# A nanobody at the surface of an AAA-ATPase

The target was an AAA-ATPase, possibly a single domain of it: MTTIVVADRVERAKRLGAELGLQGRVHPVNIRDVHTGHACRGMTADLILIDDTAWPLDEHARETLGATLIGSDNGQMYRLERVSAEGRPQGQHD

The starting nanobody, numbered sequentially rather than by an antibody scheme: QVQLQESGGGLVQPGGSLRLSCAASGTISFGDVVGWYRQAPGKERELVASIIGDRFKIYAESVEGRFTISRDNVKNTLYLQMNSLKPEDTAMYYCRDGQTNSWGQGTQVTVSS

The predicted pose of the binder on its target:
């Protein structure tokens, strides 16, 4: 099973994969590299997980990531939403 | 053992809303990983939304921004709020408790076009 994890930074994507206990091959990816075409080229995946920090996807990113799923029988793309520990919104910083 | 009962499905026009409920009863409450799945005729059952512990919610890209999963641990109930419904959302919707791998009987959602 091959999973691409997308976030605003590779380090965040790596930690998210570890937090979720993902098994198999995990490719942590920066969303900016998806936009430039430097990531995901030649990759195939069974699952794509999109962190809040990389959401929303523009059309180019969606097509680029979607292409990695074509070789999988049941390839799926999901958005992950983090829940605050207290369940209340945290302040956003620019 | 866990008995899961879905409710709240029905016939609705495109753009409409429905709220699905799944009550868990018996001697066991919902576990940490819970979710809603759907299956359209002739298709495989697919994950729609899930809650993982108190840390994550997961949504299929196709329903993001339109559906909201939630749970009420006091009532031992799982919910799916479905807004802006489209004909492609037509399916049987099932709740699942990942701890016991238990499924409900399903509730039909039909979005007429």
């Amino acid at each position: 099973m091959t999973t691409i994890v997308v976030a605003d930074r590779v380090e965040r994507a790596k930690r998210l994969g570890a937090e979720l206990g993902l098994q198999g091959r995990v490719h942590p990816v920066n969303i900016r590299d998806v936009h430039t075409g430097h990531a995901c080229r030649g990759m195939t995946a069974d699952l794509i997980l999109i962190d809040d920090t990389a959401w929303p996807l523009d059309e180019h990113a969606r097509e680029t990531l979607g292409a990695t799923l074509i070789g999988s029988d049941n390839g799926q793309m999901y958005r992950l939403e983090r829940v605050s520990a207290e369940g209340r919104p945290q302040g956003q910083h620019d | 053992q866990v008995q899961l009962q879905e409710s709240g499905g029905g016939l609705v026009q495109p753009g409409g809303s429905l709220r699905l409920s799944c009550a868990a009863s018996g001697t066991i409450s919902f576990g940490d990983v819970v979710g809603w799945y759907r299956q359209a005729p002739g298709k495989e059952r697919e994950l729609v939304a899930s809650i993982i512990g108190d840390r994550f919610k997961i949504y299929a890209e196709s329903v993001e921004g339109r559906f909201t999963i939630s749970r009420d641990n006091v009532k031992n109930t799982l919910y799916l709020q479905m807004n802006s419904l489209k004909p492609e959302d037509t399916a049987m919707y099932y709740c699942r408790d990942g701890q016991t791998n238990s499924w409900g009987q399903g509730t039909q959602v039909t979005v007429s076009s």

All structures and binding effects described here came from computation, not measurement.

## CDR2 along the target's strand

Step 1 made the mutation I52L in the binder's CDR2, where Ile52 only grazed the target's Leu20. Compared with the running best, then the starting design, I52L was predicted to preserve affinity. Leu52 grazed the same residue, suggesting that side-chain shape mattered little here, and the binder's Glu44 gained a hydrogen bond to target Asn74. Ile52 stayed.

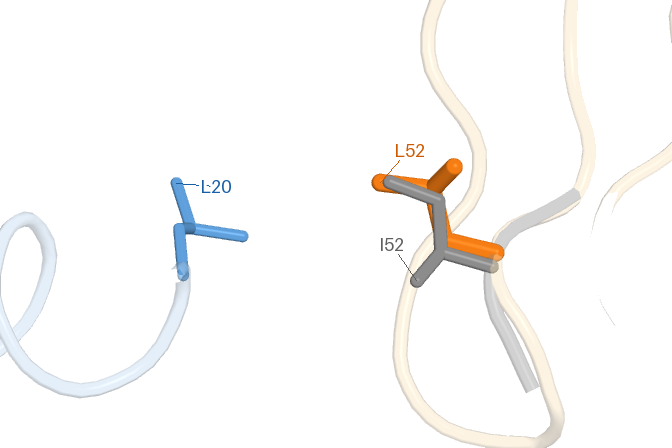
I52L beside target Leu20, with the old side chain gray, the new one orange and the target blue. In every panel, a dashed line is a polar contact in that particular model; the text goes by what most predictions agree on, which may be fewer bonds.

Step 2 combined K57R and Y59M in CDR2. Lys57 and Tyr59 made backbone hydrogen bonds with the target's Glu81 and Arg79, respectively, and Lys57 rested against target Val83. This variant was expected to bind more strongly, and it became the running best. Those contacts survived, Arg57 added a hydrogen bond to the backbone of target Gly87, and binder Glu44 settled against target Asn74. Arginine's reach may have helped, but neither mutation was tested alone.

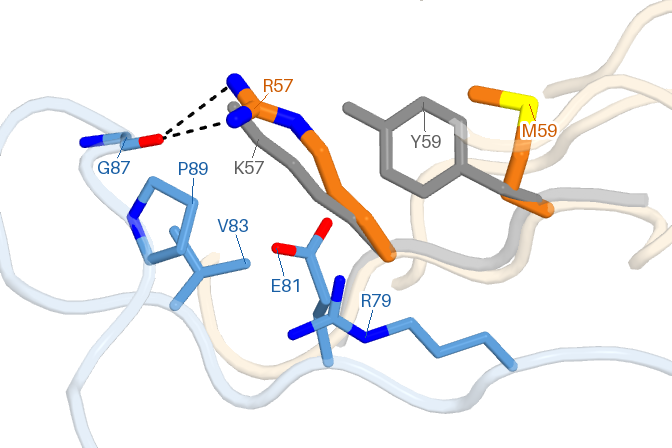
K57R and Y59M with target Arg79, Glu81, Val83 and Gly87.

Step 3 paired F56K with M59Y. In CDR2, Phe56 lay against the target's Leu16, Glu19, Leu20, Leu80 and Arg82, while Met59 bonded to the backbone of target Arg79. Applied to this binder, the pair was predicted to be highly detrimental and was dropped. No reliable pose emerged. Since Tyr59 had been tolerated at the start, a plausible cause was placing charged lysine among leucines.

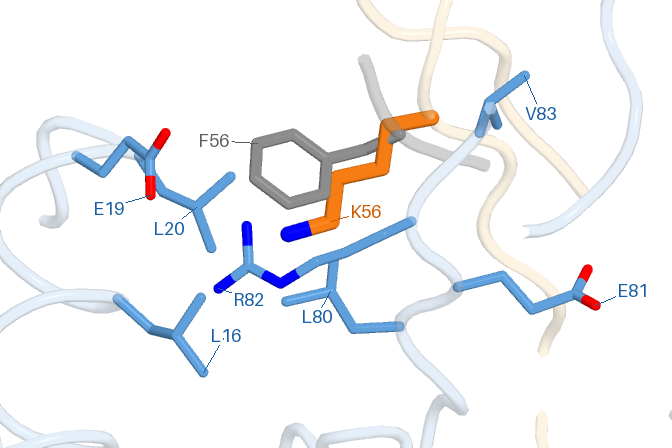
F56K laid onto the earlier design's pose, near target Leu16, Glu19, Leu20 and Leu80.

Step 4 introduced R55V and R57Q. Arg55 paired with the backbone of target Val83, while Arg57 contacted target Glu81, Val83 and Gly87. The variant was modelled as associating far less readily than the running best and was discarded. Both positions kept their backbone pairing, but Gln57 lost the Val83 and Gly87 contacts. That loss may have contributed, though valine's share was unknown.

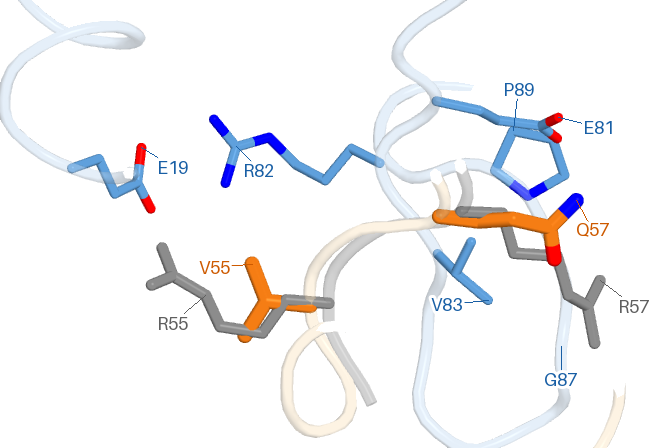
R55V and R57Q with target Glu19, Glu81, Val83 and Gly87.

Step 5 tried F56Y and R57Y, replacing the phenylalanine among the target's leucines and the arginine that reached target Gly87. Under these mutations, the predicted interface became much weaker, so neither was kept. The variant could not be placed with confidence, leaving no contacts to explain the result.

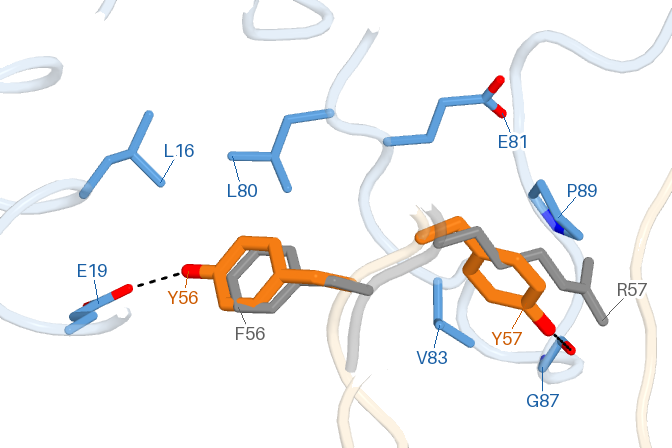
F56Y and R57Y with target Leu16, Glu19, Leu80, Glu81 and Val83.

Step 6 made M59T, where Met59's only steady contact was its backbone bond with target Arg79. With M59T, the binder was predicted to grip the target better, and this became the running best. Thr59 kept that bond, while binder Arg57 gained packing and a salt bridge with target Glu81. Binder Glu61 lost its packing against target Arg62. Threonine favors extended strands and may have helped align Arg57.

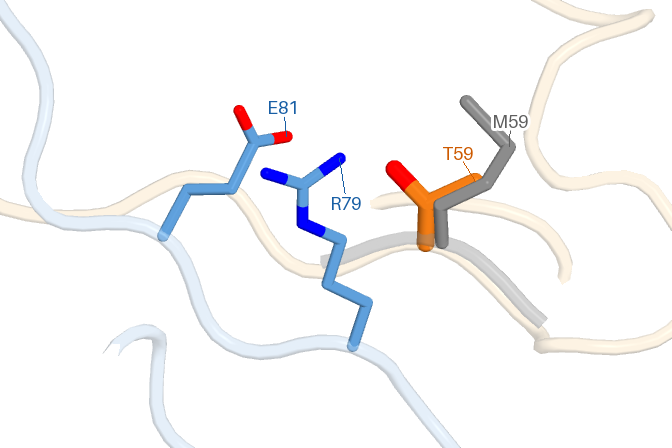
M59T with target Arg79 and Glu81.

## The CDR2 turn and its flanks

Step 7 tested R55Q. Arg55 now formed a salt bridge with target Glu19 as well as its backbone bond with Val83. Relative to the running best, R55Q was predicted to leave affinity about unchanged and was not adopted. Gln55 kept only the backbone bond, suggesting that the salt bridge was dispensable.

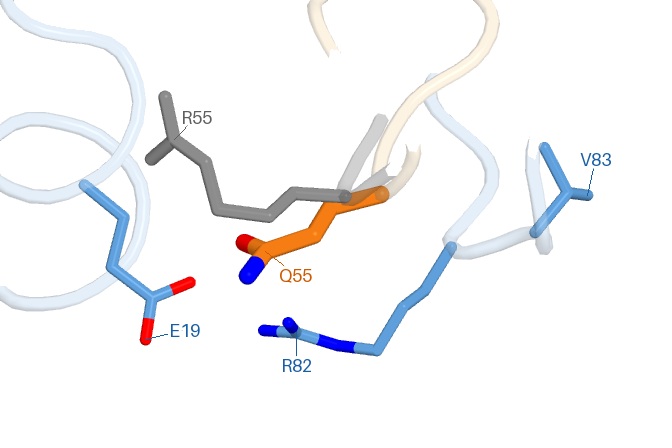
R55Q with target Glu19, Arg82 and Val83.

Step 8 made I52N, at the isoleucine that brushed target Leu20. For this variant, expected binding was on par with the running best, which stayed in place. Polar Asn52 brushed Leu20 too, so this marginal contact apparently did not require a hydrophobic side chain.

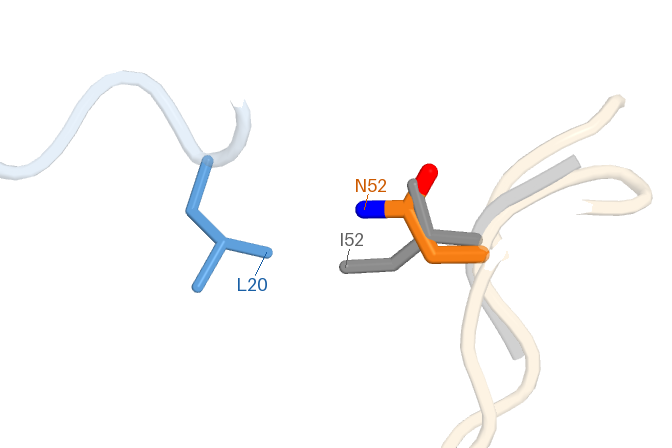
I52N beside target Leu20.

Step 9 introduced R57P. Arg57 held target Glu81 through backbone hydrogen bonding, packing and a salt bridge. In this binder, R57P was predicted to harm binding severely and was rejected. No dependable pose was found. Proline lacks both a positive charge and a backbone amide hydrogen, so it probably disrupted the salt bridge and strand pairing together.

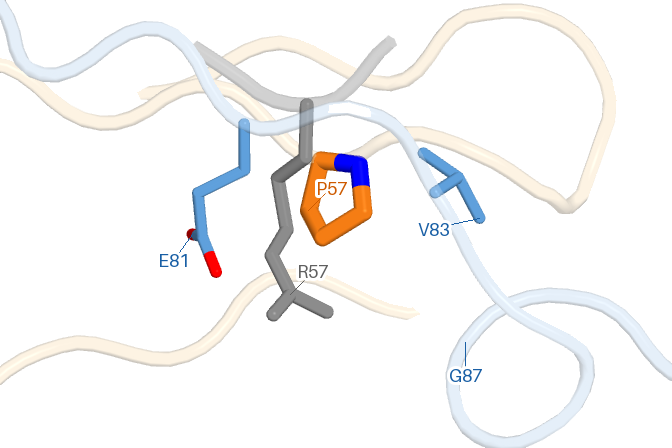
R57P laid onto the earlier design's pose, near target Glu81, Val83 and Gly87.

Step 10 made D54G in CDR2, where Asp54 had only a glancing contact with target Val83. The variant was predicted to associate about as readily as the running best, so Asp54 remained. Gly54 made a similarly faint contact, implying that the acidic side chain contributed little.

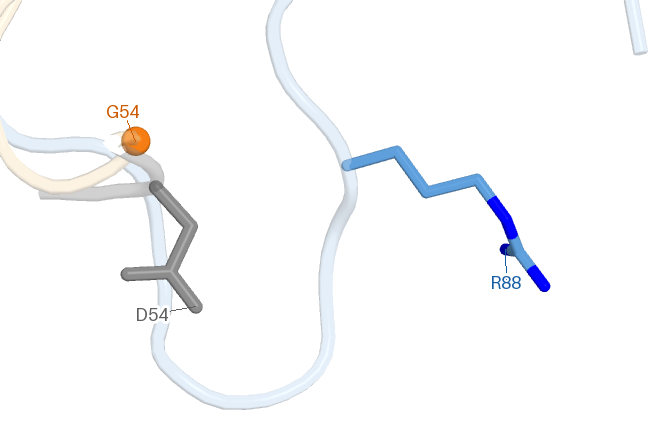
D54G near target Arg88.

## The stretch facing the target's Tyr78 to Arg82

Step 11 tried I58Q in CDR2, where Ile58 nestled against the target's Tyr78 and Leu80. Under I58Q, the computed interface weakened greatly, and Ile58 was retained. The variant had no trustworthy pose, but a polar amide was probably a poor match for that aromatic and aliphatic surface.

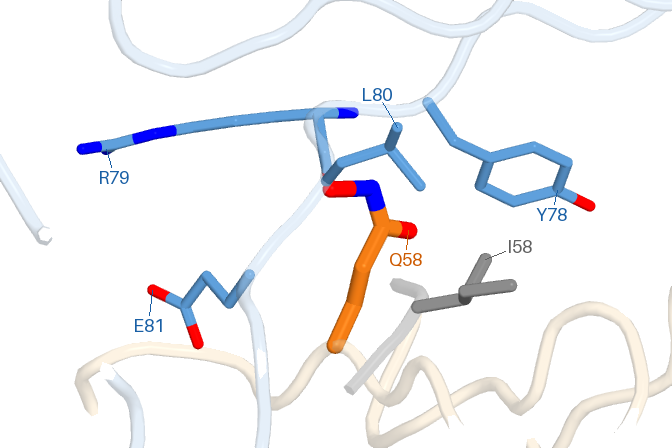
I58Q with target Tyr78, Arg79, Leu80 and Glu81.

Step 12 combined F56Y and T59S. Phe56 sat against the target's leucine patch, and Thr59 paired with the backbone of target Arg79. With both mutations, the binder was predicted to hold the target less well, and neither was carried forward. Ser59 kept the pairing, while Tyr56 gained hydrogen bonds to target Glu19 and Arg82 but lost contact with Leu20. Poorer hydrophobic packing or serine's weaker strand preference may have outweighed the new bonds.

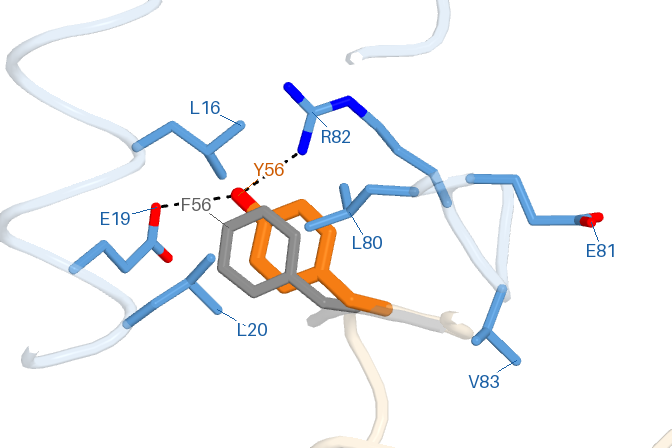
F56Y with target Leu16, Glu19, Leu20, Leu80 and Arg82.

Step 13 made T59D, again opposite the backbone of target Arg79. Compared with the running best, T59D was predicted to reduce affinity sharply and was discarded. The backbone bond persisted, but the binder shifted. Its Glu46 lost a hydrogen bond to target Gln76, and its Arg57 and Glu64 lost packing against target Glu81 and Trp55, respectively. Aspartate's low strand propensity, or repulsion from Glu81, could have been responsible.

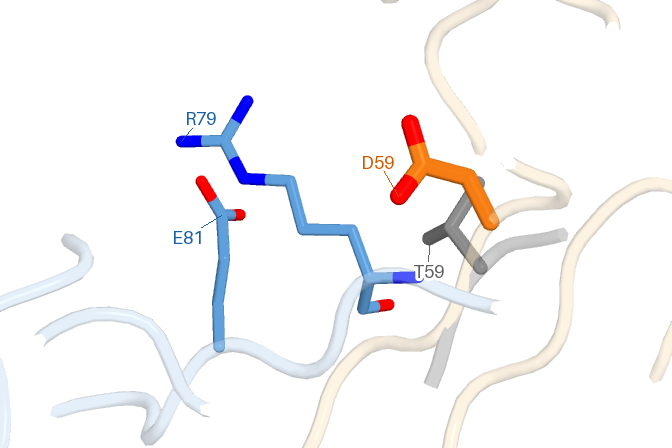
T59D with target Arg79 and Glu81.

## The beginning of CDR2

Step 14 paired I52L with G53T. Ile52 skimmed target Leu20, and Gly53 had no consistent target contact. Binding was expected to be weaker than the running best's, so the pair was dropped. Leu52 still skimmed Leu20 and Thr53 found no partner, so the contacts offered no explanation. The earlier neutral prediction for I52L pointed tentatively to threonine.

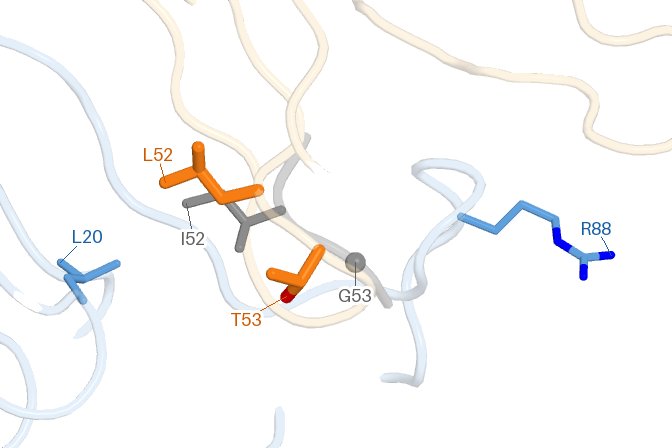
I52L and G53T near target Leu20 and Arg88.

Step 15 introduced G53L and R55M, replacing that unengaged glycine and the arginine bonded to target Glu19 and Val83. Applied together, they were predicted to be neutral for binding and were not adopted. Met55 kept the backbone bond but lost the salt bridge, and Leu53 grazed Glu19. Binder Ile52 and Ile58 gained packing against target Leu20 and Leu49, respectively, while binder Glu61 lost it against target Trp55. These changes may have balanced out.

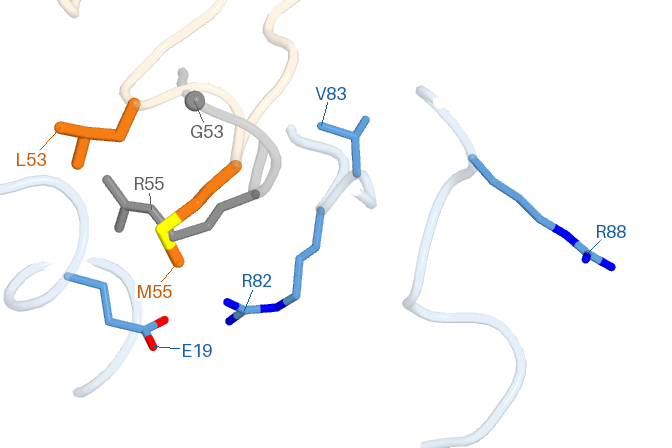
G53L and R55M with target Glu19, Arg82, Val83 and Arg88.

Step 16 tested D54Y, at the aspartate that just reached target Val83. The variant was modelled as associating about as readily as the running best, which stood. Tyr54 only brushed target Val83 and Arg88, so its ring apparently found little surface to bury.

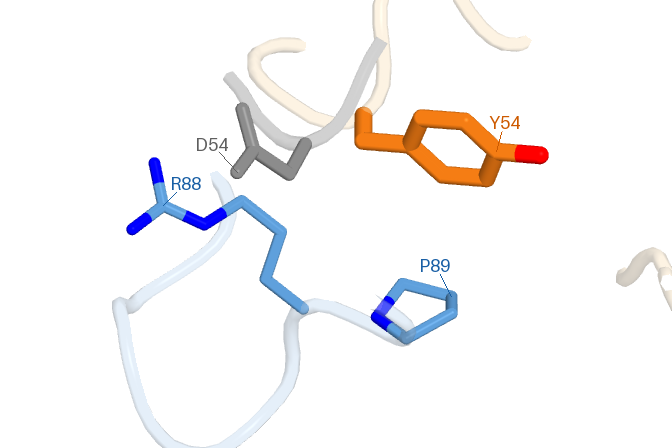
D54Y near target Arg88 and Pro89.

Step 17 combined I51Q and T59M. Ile51 made no lasting target contact, while Thr59 bonded to the backbone of target Arg79. Under these mutations, the interface was predicted to weaken, and both were rejected. Gln51 made no steady contact either and Met59 kept the backbone bond, but binder Arg57 lost its packing against target Glu81. Undoing step 6 probably contributed, while the effect of I51Q remained unresolved.

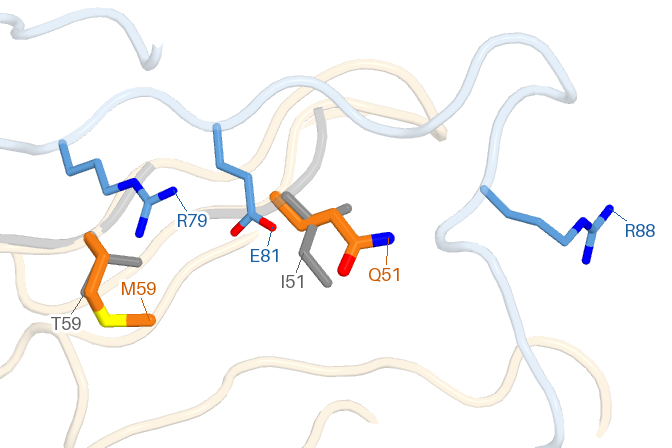
I51Q and T59M with target Arg79, Glu81 and Arg88.

## The whole interface

The best design carried K57R and Y59T relative to the start: QVQLQESGGGLVQPGGSLRLSCAASGTISFGDVVGWYRQAPGKERELVASIIGDRFRITAESVEGRFTISRDNVKNTLYLQMNSLKPEDTAMYYCRDGQTNSWGQGTQVTVSS

It was predicted to bind far better than the starting nanobody, with moderate confidence in the modelled interface.

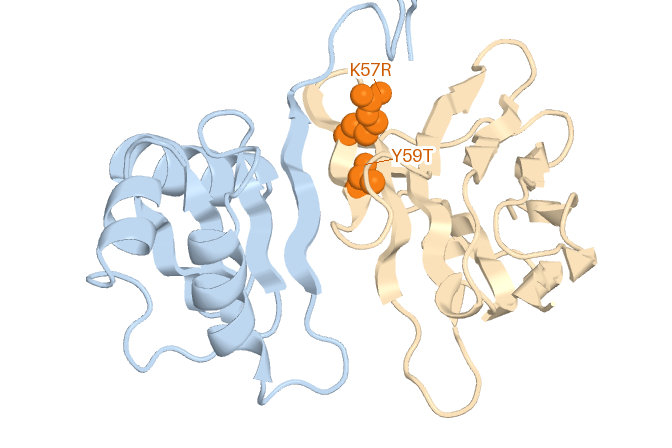
The final complex, with the target pale blue, the binder pale orange and its changed side chains, Arg57 and Thr59, as orange spheres.

The predictions favored a binder that paired its backbone with the target's, through binder positions 55, 57, 59 and 61 opposite target Val83, Glu81, Arg79 and Met77. On this scaffold they favored hydrophobic Phe56 against the target's Leu16, Leu20 and Leu80, and Ile58 against its Tyr78 and Leu80. They also preferred a long, positive arginine at 57, facing target Glu81, and a small, uncharged, strand-forming threonine at 59.

Framework contacts supported this core but were never varied. Binder Leu47 and Ala60 lay against target Tyr78, and binder Glu61 and Glu64 formed salt bridges with target Arg62 and Arg79. Binder positions 52, 54 and 55 tolerated individual substitutions without predicted gain.

The predictions argued against proline at 57, polar glutamine at 58 and aspartate at 59. Less certainly, because these came in paired mutations, they also disfavored threonine at 53, lysine or tyrosine at 56, and glutamine or tyrosine at 57.